A lone proline sits among the glutamates and aspartates of a helical patch on the BAR domain of C19C2.10, an uncharacterized protein from Schizosaccharomyces pombe. This domain is the target of a 63-residue minibinder. Every structure and effect described here comes from computation, and none has been confirmed by experiment.

Target: EKFGFDRQKTTLSDDFCSLKGETDAWLVGMDKIHRSCTRWVRNMDKRKGLLDEKDKQLPVTHVGSSFVELGQALSHSSSNSHTYIMYGKSMVEIGHLQEEFMDYLNNSFLANLENSLAEFKALDVKEKKMENRRLVFDALSTKIQKAKKEESKLEEDLRNARAKYEESLEEFEDRMVQLKELEPDRVENVVRLLQMQIRFHQKSLDLLKGLEMNGFSKKRDNVN

Starting binder: SRALYEHFMRKYREAEGRYLARVARWQARGGPLGELAIAYLPDVFPATVKRLKRRYRRRLAAE

The predicted pose of the binder on its target:
Amino acid sequence: EKFGFDRQKTTLSDDFCSLKGETDAWLVGMDKIHRSCTRWVRNMDKRKGLLDEKDKQLPVTHVGSSFVELGQALSHSSSNSHTYIMYGKSMVEIGHLQEEFMDYLNNSFLANLENSLAEFKALDVKEKKMENRRLVFDALSTKIQKAKKEESKLEEDLRNARAKYEESLEEFEDRMVQLKELEPDRVENVVRLLQMQIRFHQKSLDLLKGLEMNGFSKKRDNVN
Amino acid sequence: SRALYEHFMRKYREAEGRYLARVARWQARGGPLGELAIAYLPDVFPATVKRLKRRYRRRLAAE
Repeated sequence: EKFGFDRQKTTLSDDFCSLKGETDAWLVGMDKIHRSCTRWVRNMDKRKGLLDEKDKQLPVTHVGSSFVELGQALSHSSSNSHTYIMYGKSMVEIGHLQEEFMDYLNNSFLANLENSLAEFKALDVKEKKMENRRLVFDALSTKIQKAKKEESKLEEDLRNARAKYEESLEEFEDRMVQLKELEPDRVENVVRLLQMQIRFHQKSLDLLKGLEMNGFSKKRDNVN
Repeated sequence: SRALYEHFMRKYREAEGRYLARVARWQARGGPLGELAIAYLPDVFPATVKRLKRRYRRRLAAE
């Protein structure tokens, strides 16, 4: 139906709308990163399905321990015993590296992301304050337009409502700018995440490569 | 009128102070990220000044 009326709205600049859109994109995007990274850490931290929840071993560590146990149950003269033990020990060490990476994710990356999210979510309070003051200003503007004669009280009320709206708009805009100024700090957290991922994968690869070169070969000095 | 100018100048000085402090922080940090941050900050501060000037002109016109 064509007869619906939009309430009269104070016009916002294109610059303000662009800043608001960017701010909204940060909030939505960071929230998605937080949820997906939290799920990622939780999946890495799954306990053994059969054992006591107090068992703190990561799944990869438990696999390593199982290989070592089998190798130890085999004859020491068997080359298969050595293979199972050395592979299992390497998996246990990779488990320790994974624990270090998970600790970094929980205590640094996610913690910093949560702090940033809290700052962006707090903008809702300022936005609602601004919107409420805008509605009061718009209502008084309409009331004055309908007035059959000028009233100094209504004009004073309108002036005060405009001032309050402008104040809250300024506070909201200023806070968005301040959060934009902190963008490099947020990027720094991603750069550090990349560095910690490289550290975990490189050390894990080094362990496996070392095992491939030396760990499966029978040497002149037998491993006991 | 004078109150509006003094308010604008306070906001300008606050923004300039934040800008200079952040430049100093990223200069001390250094490295490739420090260089990227220092390149980014000069885009943000002039835009902030432009917003403050537009705000001042609007409020001056409205009294």

The proline is target P184, and binder W26, A37 and Y40 gather around it, while basic side chains from both binder helices meet the nearby acids. Each variant is compared with its parent, the best design up to that point.

## Variant 1: H7R, R51K, R59N

Binder H7 hydrogen-bonds to target E170, R59 forms a salt bridge with the same glutamate, and R51 pairs with target D15 while leaning on V177. With all three swapped, predicted affinity falls sharply.

R7 pairs with E170, but K51 only grazes the target and N59 loses contact. The shorter side chains probably loosen this end of the interface, though their effects cannot be separated. The parent stays.

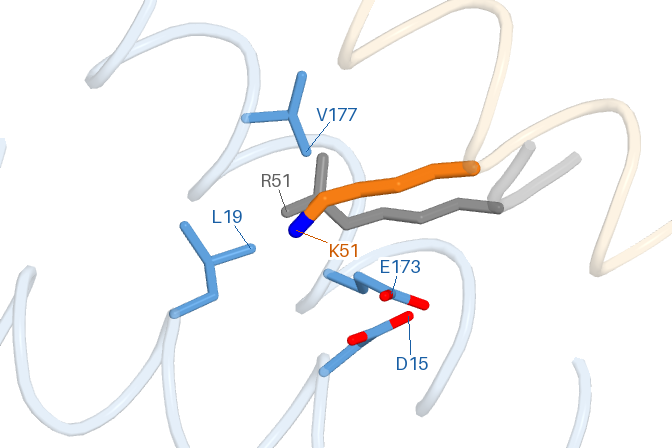
Binder R51K near target D15, L19, E173 and V177, with the old side chain gray, the new one orange and target residues blue. Dashes in these pictures mark polar contacts in a single prediction; the text goes by what most predictions agree on, which may be fewer bonds.

## Variant 2: R25K, W26R, Y40H

In the parent, R25 pairs with target D185 and E188, W26 covers those acids and P184, and Y40 rests on P184 while hydrogen-bonding to target E183 and the K180 backbone. The variant is predicted to bind far more weakly and is dropped.

R26 pairs with D185 and E188, K25 keeps only D185, and H40 disengages. Salt bridges seem a poor substitute for aromatic cover over the proline.

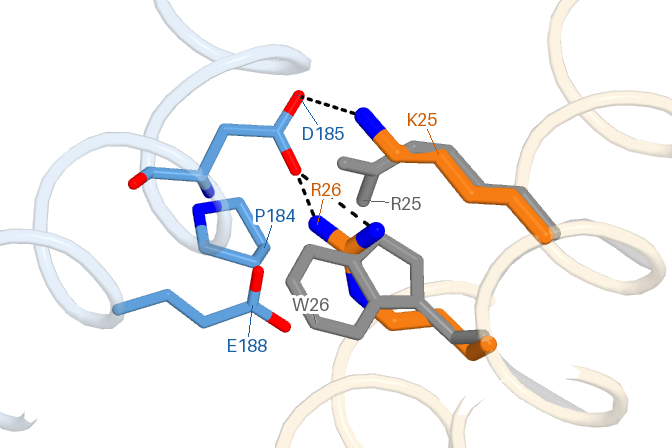
Binder W26R and R25K with target P184, D185 and E188.

## Variant 3: L20E, K53L

Neither L20 nor K53 of the binder touches the target steadily. Predicted affinity nevertheless falls a long way, and the parent stands.

The new residues make no steady contact either. Elsewhere, binder R22 loses its salt bridge to target D185, and binder R29 approaches the like charge of target R192. The contacts do not explain how the swaps cause this.

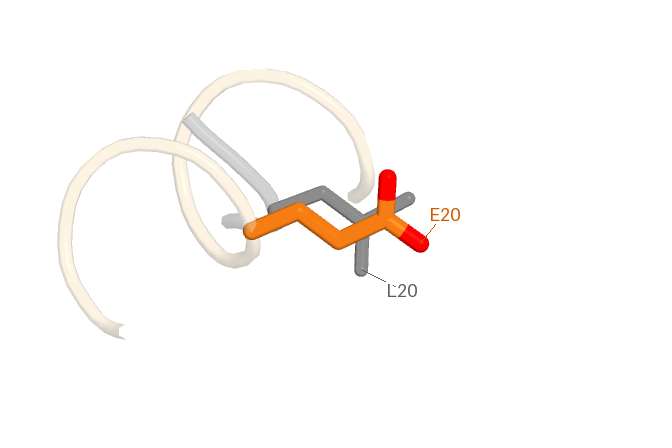
Binder L20E, with no target residue close enough to draw.

## Variant 4: R22L, R25K, Y40H

Binder R22 lies against target E181 and L182 and pairs with D185, R25 reaches D185 and E188, and Y40 sits on P184. The swaps leave predicted affinity about the same and are not kept.

L22 still lies on E181, K25 holds D185, and this time H40 reproduces the tyrosine's contacts, hydrogen bonds included. That casts suspicion on W26R in variant 2, although R22L could be compensating here.

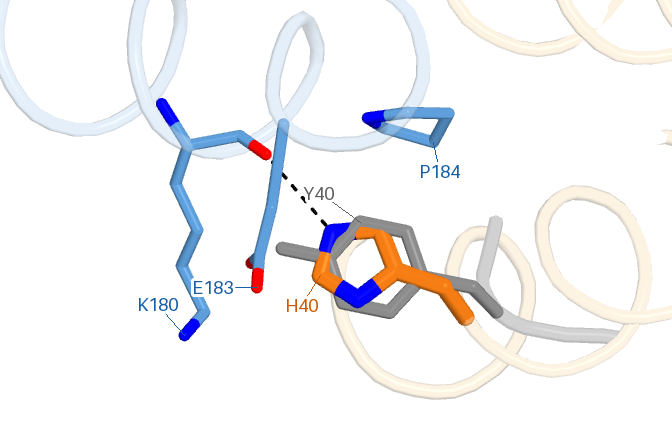
Binder Y40H with target K180, E183 and P184.

## Variant 5: E16R, K50E

These swaps reverse the charges of binder E16 and K50, neither in steady contact with the target. Predicted affinity falls steeply, so the parent remains.

The binder can no longer be placed reliably, which leaves no contacts to explain the loss.

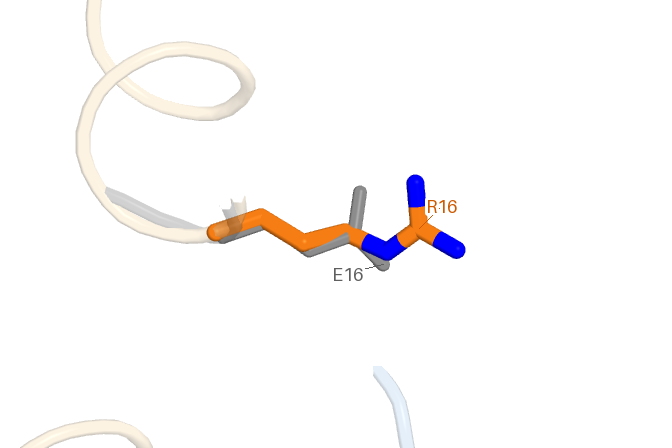
Binder E16R, with the old binder laid onto the new pose and no target residue near enough to draw.

## Variant 6: W26V, T48W, R55N

Binder W26 covers target P184, T48 touches V177, and R55 forms salt bridges with E170, E173 and D174. This combination is predicted to bind much more weakly and is set aside.

Its position on the target is uncertain. Less cover for the proline, crowding at V177 and a missing charge beside the acids are all plausible causes.

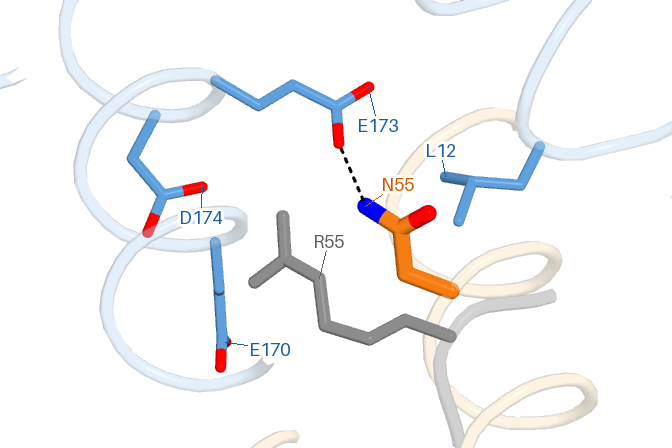
Binder R55N with target L12, E170, E173 and D174.

## Variant 7: H7K, W26H

The parent's H7 hydrogen-bonds to target E170, and its W26 spreads across P184, D185 and E188. Predicted affinity falls, and neither swap is kept.

K7 pairs with E170, while H26 hydrogen-bonds to D185 but leaves the proline, as does binder A37. The loss fits a need for a broad ring at position 26, though H7K may contribute.

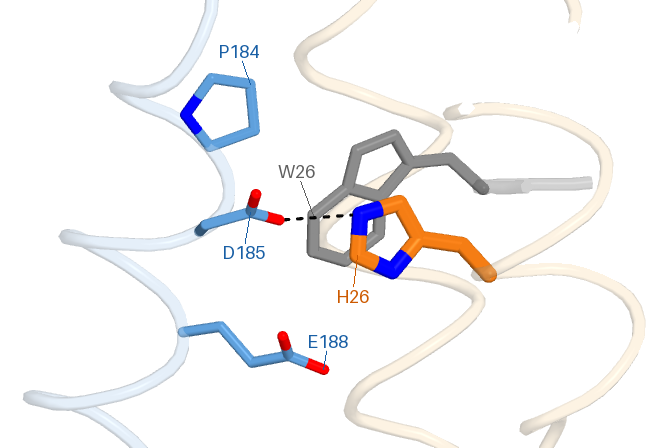
Binder W26H with target P184, D185 and E188.

## Variant 8: K53L, Y56L, R57E

K53, Y56 and R57 lie on the binder's second helix, without steady target contacts. Predicted affinity rises slightly, making this the new parent.

The replacements also stay clear of the target, so any benefit is presumably indirect, perhaps through the helix itself.

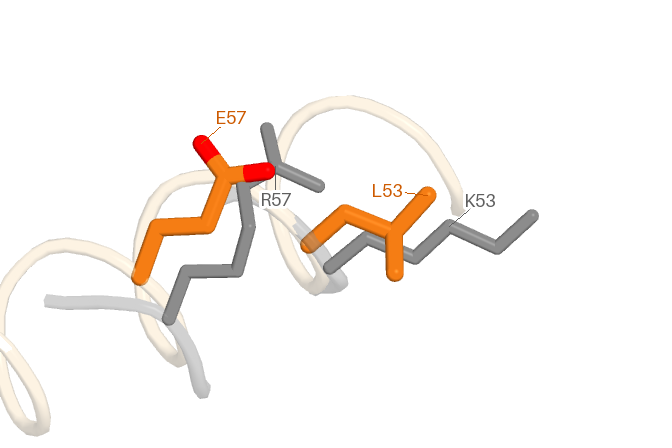
Binder R57E and K53L, with no target residue close enough to draw.

## Variant 9: R25M, L33K, R59H

In this parent, R25 pairs with target D185 and E188, L33 rests against E188, and R59 pairs with E166 and E170. The result is a large fall in predicted affinity, and the variant is dropped.

The binder shifts, W26 leaves target P184, and M25 and H59 only brush the surface. K33 gains a salt bridge to E188 but comes close to target R192. Lost charge pairs at both ends, plus that repulsion, may be responsible.

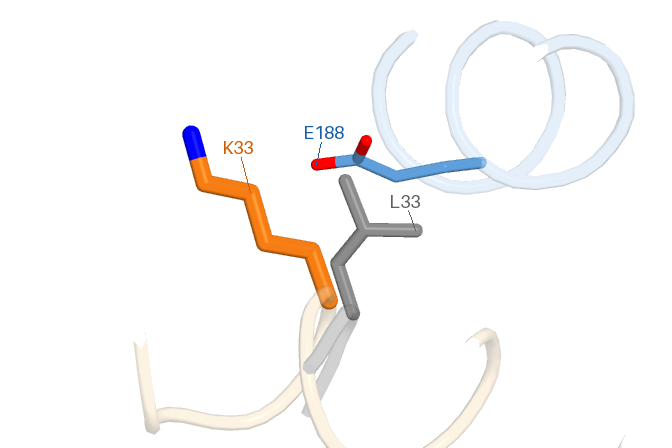
Binder L33K with target E188, the old binder laid onto the new pose.

## Variant 10: V44Y, R55N

Binder V44 touches target K180, while R55 engages the cluster of E170, E173 and D174. Predicted affinity falls heavily, leaving the parent in place.

No dependable binding arrangement emerges. Both variants carrying R55N behave this way, suggesting that the arginine matters, but each also puts a bulky ring at the interface.

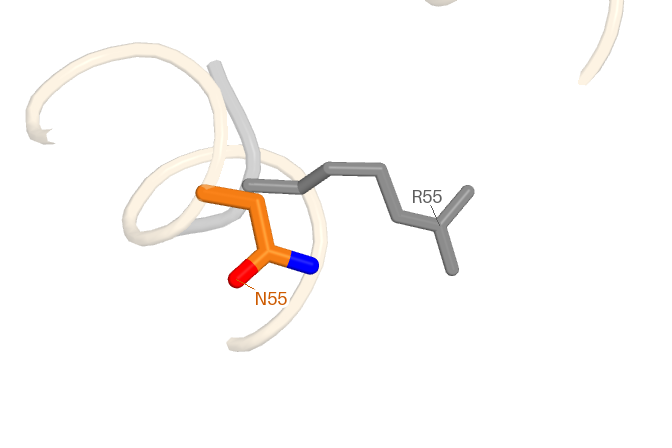
Binder R55N, with the old binder laid onto the new pose and no target residue near enough to draw.

## Variant 11: D43S, K50E

Binder D43 and K50, both on the second helix, have no lasting target contact. Predicted affinity is essentially unchanged, and the parent is retained.

S43 and E50 remain off the interface, while contacts elsewhere are both gained and lost. Since K50E is tolerated here, E16R becomes the likelier culprit in variant 5, although the backgrounds differ.

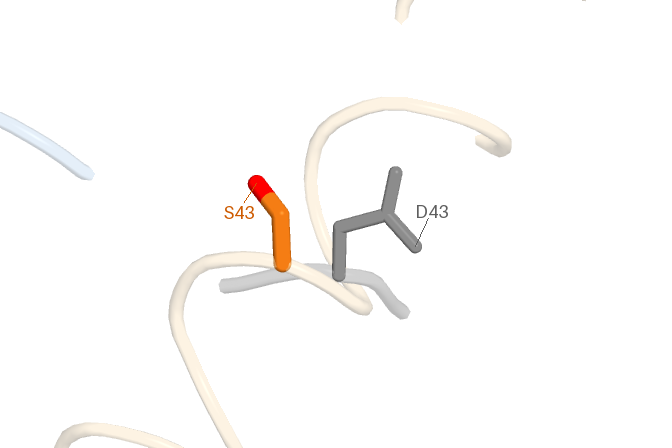
Binder D43S, with no target residue close enough to draw.

## Variant 12: Y5R, R22L, Y40H

Binder Y5 has no steady target contact, R22 engages target E181, L182 and D185, and Y40 meets K180, E183 and P184. The variant is predicted to bind far more weakly and goes no further.

Its placement is too uncertain to read contacts from. R22L and Y40H were tolerated in variant 4, which points tentatively to Y5R, perhaps acting on the binder's own fold.

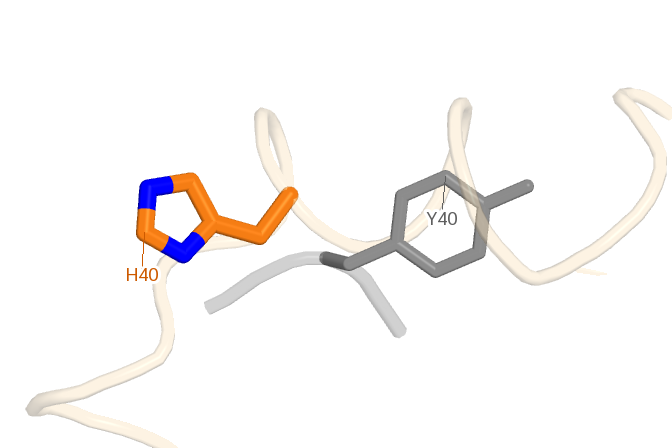
Binder Y40H, with the old binder laid onto the new pose and no target residue near enough to draw.

## Variant 13: L4P, R22L

L4 lies off the interface near the binder's N-terminus. R22 touches target E181 and L182, hydrogen-bonds to the E181 backbone and pairs with D185. With both swapped, the binder is predicted to bind more tightly and becomes the parent.

L22 keeps only the contact with the surface of E181, and some salt bridges elsewhere disappear. The contacts do not account for the gain, and neither swap can take sole credit.

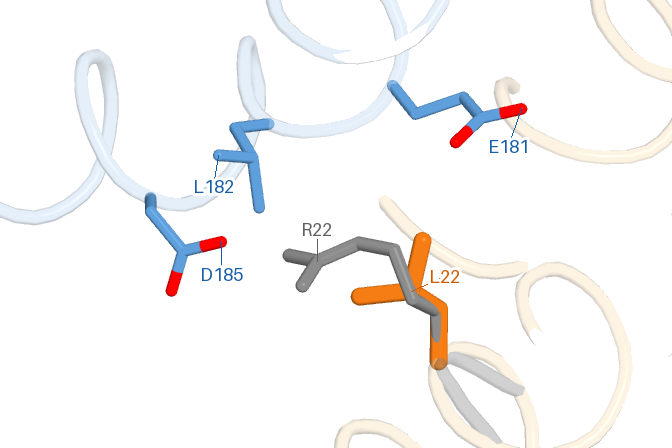
Binder R22L with target E181, L182 and D185.

## Variant 14: L22R, L33H

Binder L22 rests on target E181, and L33 on E188. Predicted affinity holds about level, so both leucines stay.

R22 recovers its former contacts, and H33 nestles against target P184, V187 and E188, adding hydrogen bonds to the backbone. The cost of stripping water from these polar groups may cancel what their bonds provide.

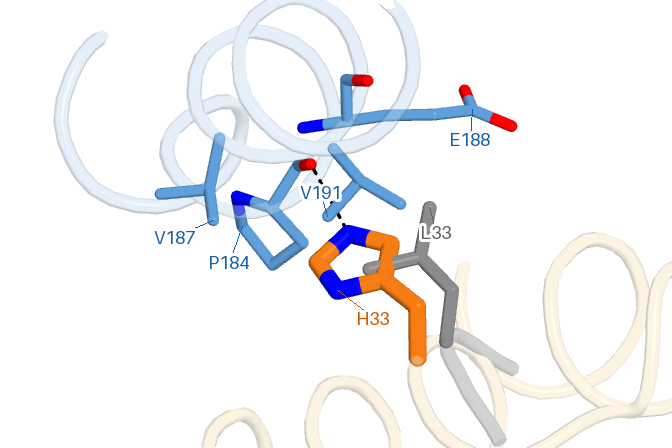
Binder L33H with target P184, V187, E188 and V191.

## Variant 15: L20E, P42R

L20 in the binder's first helix and P42 in its second both lack steady target contacts. Predicted affinity rises, and both swaps are carried forward.

Neither new residue engages the target, but neighbouring binder Y40 now leans on target K180, and L41 on E181. Removing a proline may let the second helix settle closer, though L20E could also contribute.

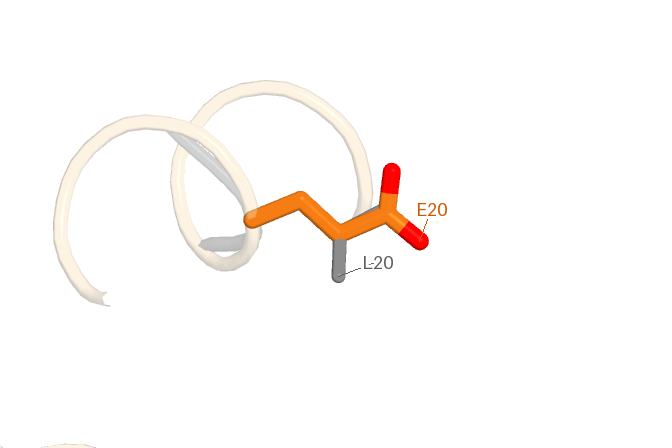
Binder L20E, with no target residue close enough to draw.

## What the predictions favor

The best design is variant 15, which carries L4P, L20E, R22L, P42R, K53L, Y56L and R57E and is predicted to bind far more tightly than the start.

Final binder: SRAPYEHFMRKYREAEGRYEALVARWQARGGPLGELAIAYLRDVFPATVKRLLRRLERRLAAE

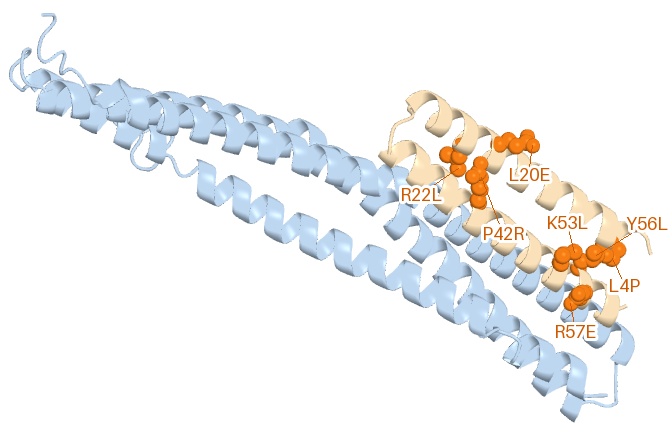
The final complex, with the target pale blue, the binder pale orange and side chains that differ from the start as orange spheres.

Of the retained swaps, only R22L touches the target. L20E and K53L fared badly together in variant 3, yet both end up here, so positions away from the interface need judging in context.

The predictions favor aromatic cover around target P184: a broad tryptophan at binder position 26 and a hydrogen-bonding ring at 40, where tyrosine is more dependable than histidine. Binder L22, L33, A37, L41 and T48 supply the surrounding close contacts. Long basic side chains suit the acids, with binder K11 meeting target D174, R18 meeting E181, R25 meeting D185 and R29 meeting E188. On the second helix, R51 and R54 pair with target D15, and R55 and R59 with the patch around E170.

Although the swaps always came in groups, the predictions argue against replacing W26, shortening the arginines at 51, 55 and 59, adding bulky rings at 44 or 48, or bringing positive charge close to target R192.